# Editing a minibinder against PqqD

The target is pyrroloquinoline quinone biosynthesis protein D (PqqD) from Cystobacterineae. Its binding site centres on an exposed strand edge and the turn that follows it, flanked by a hydrophobic patch and an acidic stretch of helix.

Target sequence: MSTRGDDVMDAVPRLHPEAGVQRVGDRLLAVGPDDTLHTFEDEGGAVSEVAERILELVDGCRTVGDIVAVLCEEFEVEPARCRGDTVSFVRLLVDKKVLVLGP

Starting minibinder, 86 residues: VNNLSEFEFLGGNPKAKKRFYKVMEVLYEYLKKIDEKAKKEKKSKKEVFKELREELRKELLKIEGNEELVEIILEEFLKIILRRKQ

The two are predicted to dock like this:
């Protein structure tokens, strides 16, 4: 009940305290706790521009909703799809211990 | 040097940031080492990289314990070497 998409929209994502995000040549990646490695690639194996932009917008101040608003303006994507994809991505990174959500 | 400008720390754990910059220091040392050895021995930079790869890998592992990450760093470092005129 309490973790609907709208509830996530009010959350503020931050990098997990033990995570680090880095660009290594043509690769964008995060290293989380327990040496978990996550790469941010689109279907073709290139760095996902949307993923990179989302991570730039994670500043400990913006809500997920704020991030969605910026992405909708910057990319040609329908608002509902933009919201759904961003929420899904954020939840994935929380599950991978790259992000944490707070008040 | 701009040759490694595609290696950037984008945010997160201060300890990870320190490791990243230490890796960068080692990579710059090896860029110079590779350039100098290639000129001295009249070899390609790729051939010199192959000769030094295991030594570099071991140095990087002292800084970054994650073997998968070190292999990614090595792969991307080689791409930078090949993009430079040689």
């Amino acid at each position: 009940m309490s973790t609907r998409g709208d509830d996530v929209m009010d959350a503020v994502p931050r990098l997990h305290p033990e995570a680090g995000v880095q660009r290594v040549g043509d690769r964008l990646l995060a290293v989380g706790p327990d040496d978990t490695l996550h790469t941010f690639e689109d279907e073709g194996g290139a760095v996902s521009e949307v993923a990179e932009r989302i991570l730039e917008l994670v500043d400990g101040c913006r809500t997920v909703g704020d991030i969605v608003a910026v992405l909708c303006e910057e990319f040609e994507v329908e608002p509902a799809r933009c919201r759904g994809d961003t929420v899904s991505f954020v939840r994935l990174l929380v599950d991978k211990k790259v992000l944490v959500l707070g008040p | 040097v701009n040759n490694l400008s595609e290696f950037e720390f984008l945010g997160g754990n201060p300890k990870a940031k320190k490791r990243f910059y230490k890796v960068m220091e080692v990579l710059y040392e090896y860029l110079k080492k590779i350039d100098e050895k290639a000129k001295k021995e009249k070899k390609s930079k790729k051939e010199v990289f192959k000769e030094l790869r295991e030594e570099l890998r071991k140095e990087l592992l002292k800084i970054e314990g994650n073997e998968e990450l070190v292999e990614i760093i090595l792969e991307e470092f080689l791409k930078i070497i090949l993009r430079r005129k040689q």

All structures and outcomes here come from computation, and no affinity has been measured. Initially, the binder's strand pairs with target V21 and R23, while its third helix lies against target V24 to R27, L29 and L37. Each mutant is compared with the working design, the best so far. Target residues are always marked as such; all others belong to the binder.

## L10->I

Carrying L10->I, the binder is unchanged in predicted binding relative to the working design. Both residues at this strand position pair with the backbone of target V21 and contact target V21 and Q22, so the isomers appear interchangeable here. L10 stays.

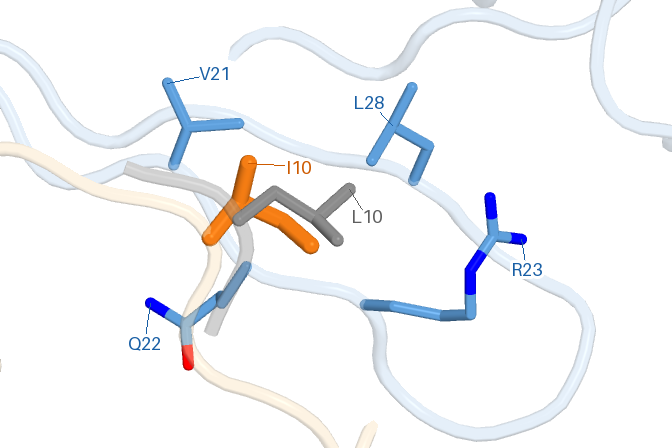
L10->I beside target V21, Q22 and R23, with the old side chain gray, the new one orange and target residues blue. Dashes in these pictures mark polar contacts in a single prediction; some don't hold up in repeat predictions, and the text doesn't count them.

## E76->Y

Bearing E76->Y, the binder is predicted to bind less strongly. From the third helix, glutamate lies along target V24 to R27 and hydrogen-bonds to the backbone of target D26. Tyrosine retains only target V24 and G25, suggesting that fit at this turn outweighs relief of charge repulsion. E76 stays.

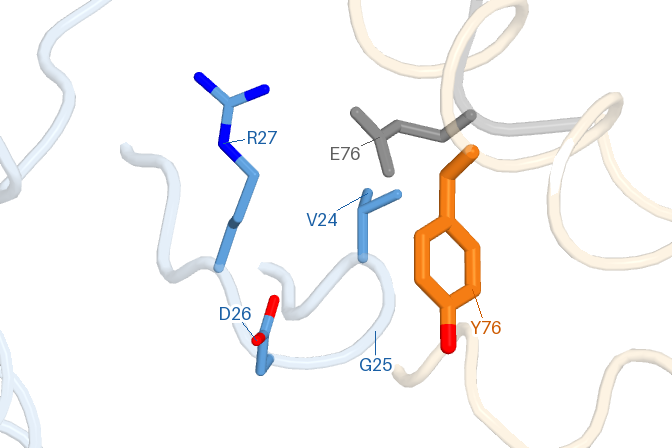
E76->Y beside target V24 to R27.

## N13->S, K17->E and N66->M

These edits leave modelled binding level with the working design. At loop position 13, serine hydrogen-bonds to the backbone of target A19 where asparagine reached target E18. Methionine forfeits the bond from loop residue N66 to the backbone of target D35, and position 17, in the first helix, makes no lasting contact either way. New contacts from E68 to target L37 and L69 to target V31 may compensate. None of the edits is kept.

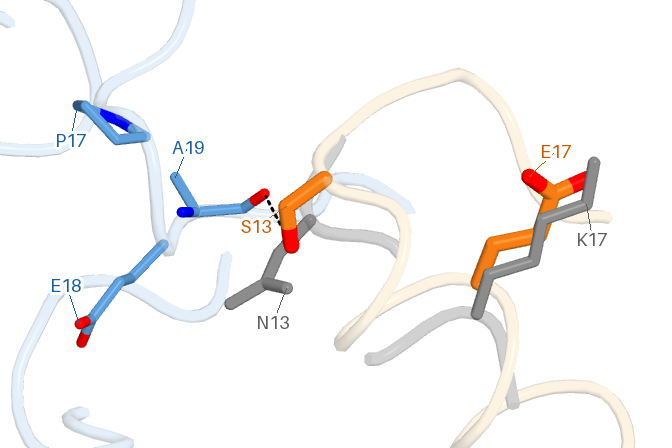
N13->S and K17->E, with target P17, E18 and A19.

## A16->H

Of the working design and the A16->H mutant, the better predicted binder is the mutant. Alanine, in the first helix, only grazes target G20. Histidine rests against target A19, G20 and V31 and hydrogen-bonds to the backbone of target E18, apparently filling unused space with a ring capable of both packing and polar bonding. Nearby, N13 gains a bond to the backbone of target P17, and R19 a salt bridge to target D35. The mutant becomes the working design.

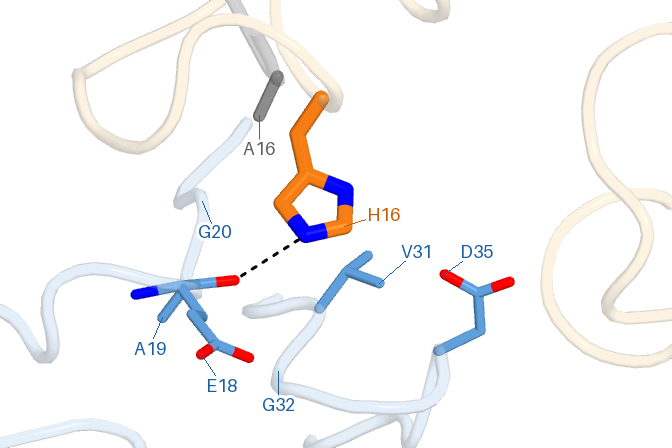
A16->H beside target E18, A19, G20 and V31.

## E76->Y with H16 present

Carrying E76->Y, the new working design is impaired in predicted binding. This time tyrosine spans target V24 to R27 and hydrogen-bonds to target D26, but glutamate's bond to that residue's backbone disappears, as does the contact of L69 with target L29. Covering the turn seems insufficient, and E76 stays.

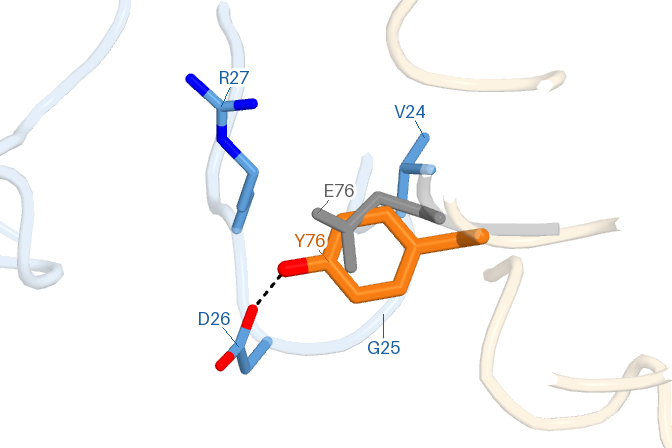
E76->Y beside target V24, G25, D26 and R27.

## L10->I, N13->S and N66->I

Bearing these edits, the binder is expected to bind less strongly. I10 preserves leucine's contacts, but S13 and I66 lose the asparagines' hydrogen bonds to the backbone of target P17 and D35, respectively. Either loss could contribute, and the set is dropped.

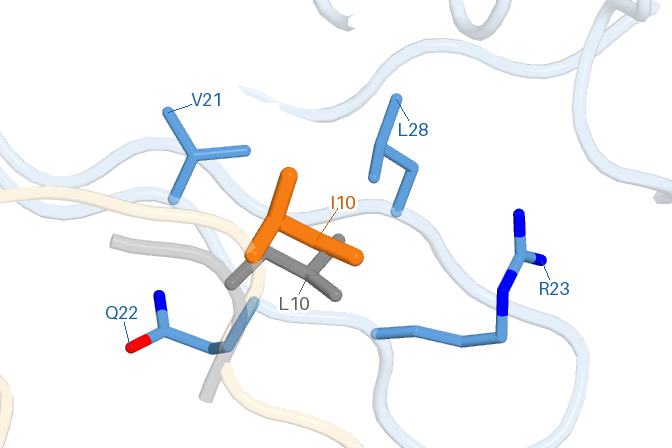
L10->I beside target V21, Q22, R23 and L28.

## E6->F

E6->F lowers computed binding. Phenylalanine keeps this loop position's backbone bond and packing with target G25 and removes a negative charge near target D26, so local contacts do not explain the decline. Farther away, L69 parts from target L29. E6 stays.

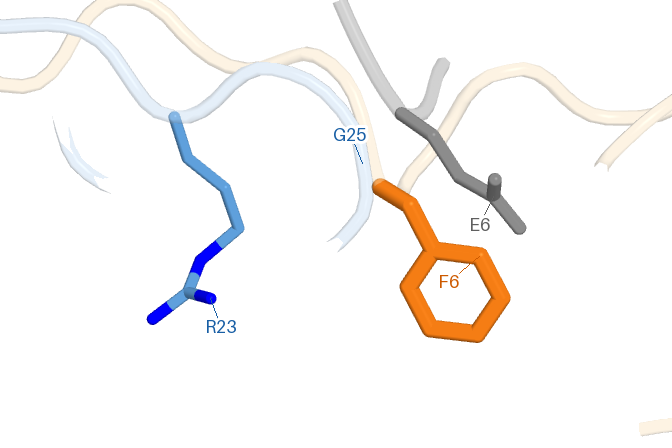
E6->F beside target R23 and G25.

## N66->L

Between the working design and the N66->L mutant, the prediction favors the working design. Leucine's side chain cannot replace the amide's hydrogen bond to the backbone of target D35, and L69 loses target L29. New polar contacts from E68 and E76 apparently do not suffice, although the neutral mutant containing M66 suggests that the cost depends on context. N66 stays.

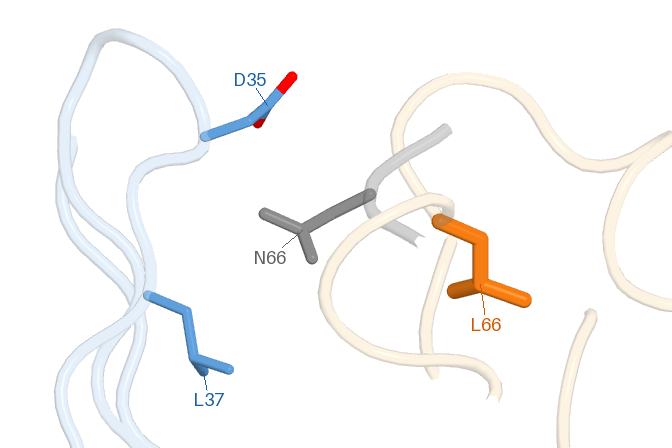
N66->L beside target D35 and L37.

## E8->R, L10->I and K15->R

Carrying these edits, the binder is improved in predicted binding. On the strand, R8 keeps the backbone bond to target R23 and adds salt bridges to target E52 and E56, while I10 extends its packing to target E52, L55 and E56. In the first helix, R15 pairs with target E18 and D35, where lysine had no stable partner.

Engaging the target's helix and acidic side chains plausibly outweighs the losses, which include the bond from N66 to target D35. This mutant alone cannot apportion the credit. All three edits are carried forward.

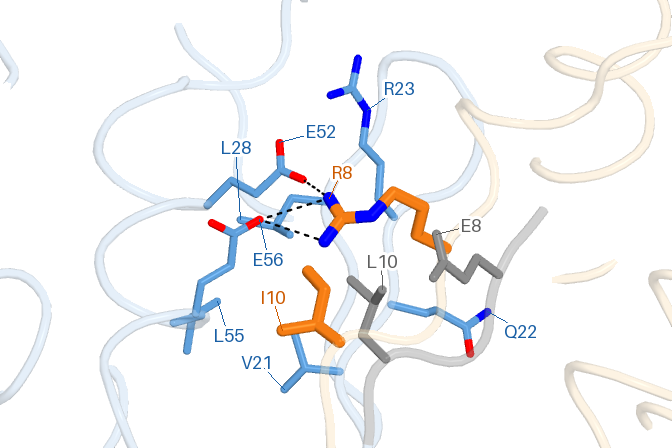
L10->I and E8->R beside target V21, R23, E52, L55 and E56.

## F9->Y, N13->S and D35->E

Bearing these edits, the binder is predicted to bind less strongly. Either ring at strand position 9 only brushes the target, and binder position 35, in the first helix, makes no sustained contact. Serine again loses the bond to the backbone of target P17, a plausible cause that is not isolated here. The set is dropped.

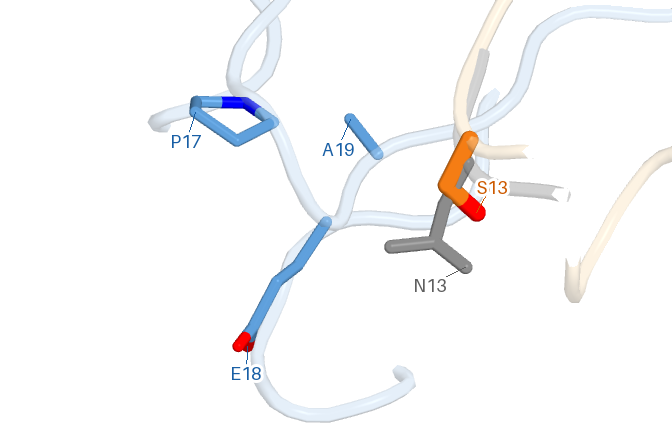
N13->S beside target P17, E18 and A19.

## L69->M

L69->M leaves computed binding flat. In the third helix, methionine keeps leucine's contact with target L37 and also reaches target L29. Its greater flexibility may offset the added packing. L69 stays.

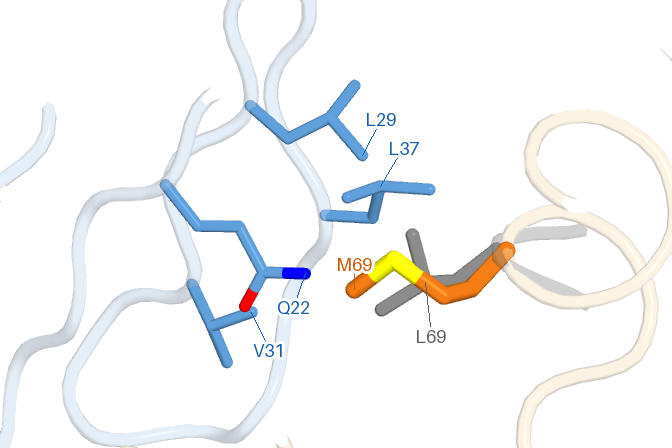
L69->M beside target L29, V31 and L37.

## E76->D

Of the working design and the E76->D mutant, the better predicted binder is the working design. Aspartate retains the bond to the backbone of target D26 and gains a salt bridge to target R27, yet stops packing against both. With charge conserved, glutamate's extra length seems to matter. E76 stays.

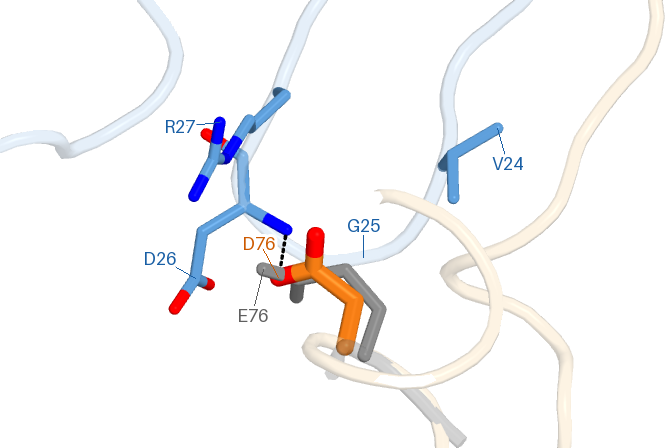
E76->D beside target V24 to R27.

## K42->G

Carrying K42->G, the binder is unchanged in modelled binding. Neither residue at this loop position engages the target, which fits the result. K42 stays.

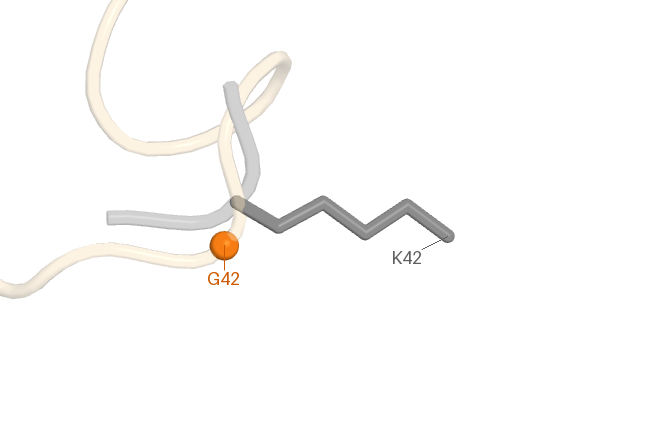
K42->G, with no target residue near enough to draw.

## F7->L

Bearing F7->L, the binder is expected to bind with about the same strength. Leucine keeps this strand position against target V24 but loses target G25, suggesting that a smaller hydrophobic residue suffices. F7 stays.

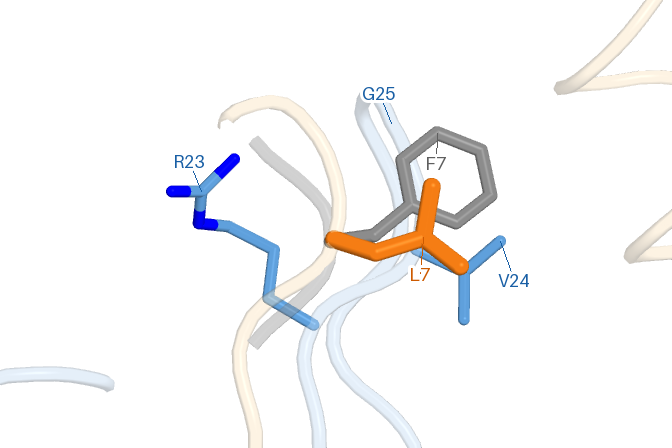
F7->L beside target R23, V24 and G25.

## S5->K, L69->M and I81->L

These edits leave predicted binding level. M69 again adds target L29 to its contact with target L37, while loop position 5 and third-helix position 81 have no persistent target partner before or after. None is kept.

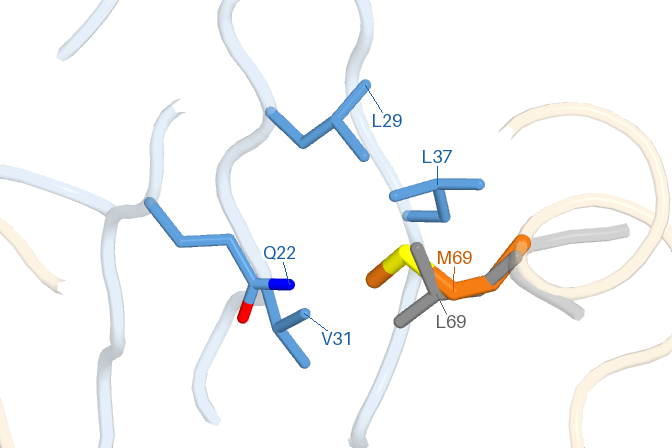
L69->M beside target Q22, L29, V31 and L37.

## F7->R, R8->A and F9->M

Between the working design and this mutant, the prediction favors the working design by a large margin. The mutant cannot be placed reliably on the target, so its contacts are unknown. The edits remove the ring lying against target V24 and G25, the charge paired with target E52 and E56, and the lightly engaged F9 ring. Together they may undermine the pairing strand, and all are dropped.

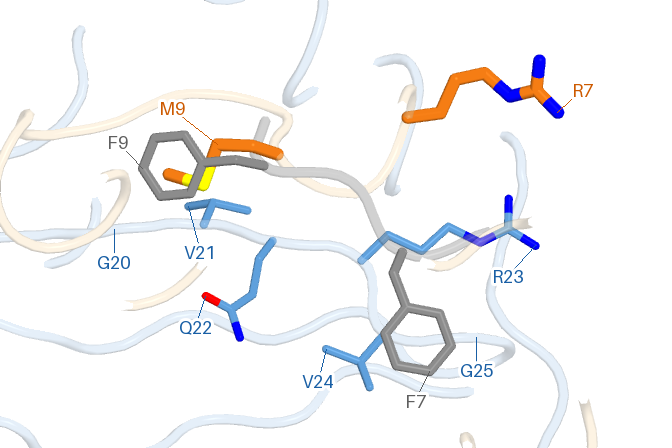
F7->R and F9->M, laid onto the working design's pose beside target G20 to G25.

## I10->E

Carrying I10->E, the binder is impaired in predicted binding. Glutamate maintains strand pairing and gains a salt bridge to target R23, but gives up packing with target E52, L55 and E56, while R8 loses its bridge to target E52. A carboxylate probably suits this hydrophobic, acid-rimmed surface poorly. I10 stays.

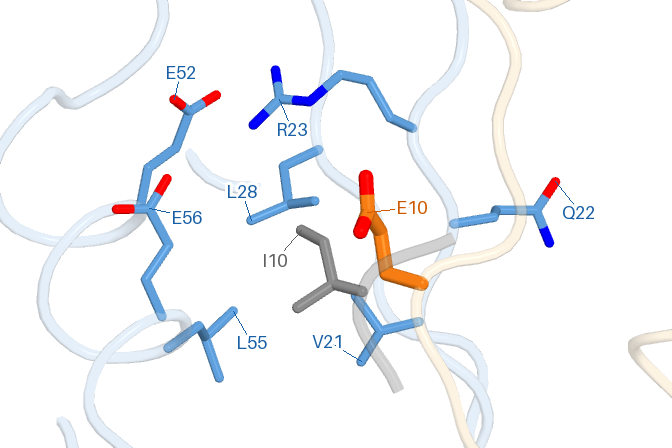
I10->E beside target R23, E52, L55 and E56.

## R8->E

Bearing the reversion R8->E, the binder is computed to bind less strongly. The backbone bond survives, but a salt bridge to target R23 replaces those to target E52 and E56, and I10 loses target L55 and E56. This isolates a contribution from R8, which may also help bring I10 against the helix. R8 stays.

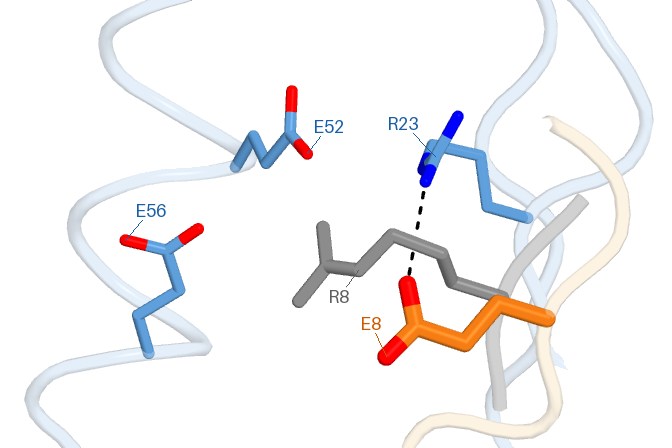
R8->E beside target R23, E52 and E56.

## E75->D

E75->D leaves predicted binding flat. Glutamate, in the third helix, only skims target R27, and aspartate makes no lasting contact, so there appears little to lose. E75 stays.

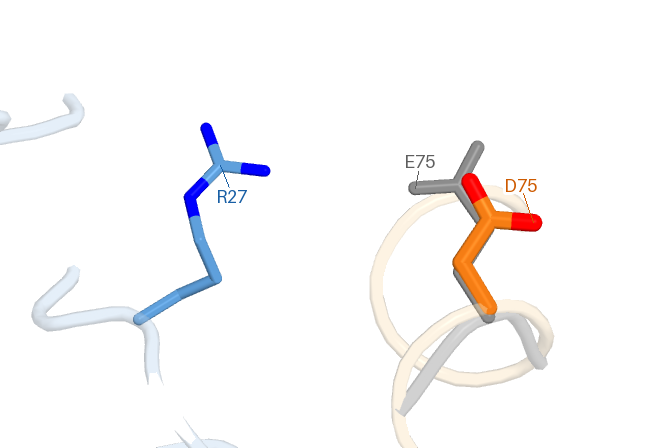
E75->D near target R27.

## The design carrying E8->R, L10->I, K15->R and A16->H

The best design combines these four edits. It is predicted to bind far better than the starting minibinder, with a confidently modelled interface.

Final sequence: VNNLSEFRFIGGNPRHKKRFYKVMEVLYEYLKKIDEKAKKEKKSKKEVFKELREELRKELLKIEGNEELVEIILEEFLKIILRRKQ

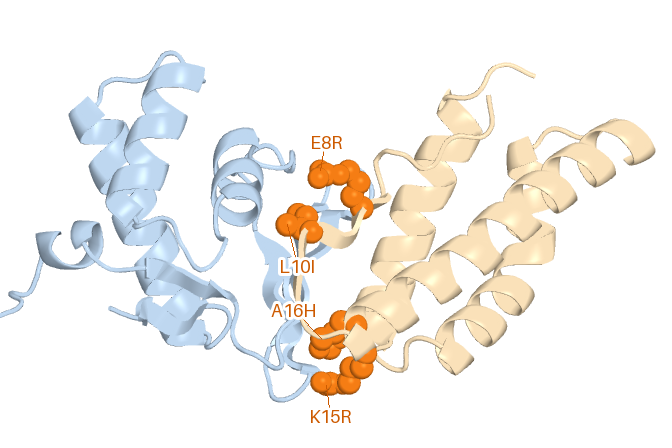
The final complex, with the target pale blue, the binder pale orange and the side chains from E8->R, L10->I, K15->R and A16->H as orange spheres.

The predictions favor a binder strand whose backbone pairs with target V21 and R23. It carries a hydrophobic residue at 7 against target V24, arginine at 8 for target E52 and E56, and an aliphatic residue at 10 reaching target L55. Beyond the strand, histidine at 16 fills the space by target A19, G20 and V31. Asparagine at 13 and arginine at 15 add polar contacts, although neither is tested alone. In the third helix, glutamate at 76 fits the target's turn, while position 69 accepts leucine or methionine.

The predictions disfavor glutamate at 8 or 10, tyrosine or aspartate at 76, phenylalanine at 6, leucine at 66 and, most strongly, the joint replacement of positions 7 to 9 with arginine, alanine and methionine. On this target, they reward salt bridges that accompany close packing over those gained at its expense.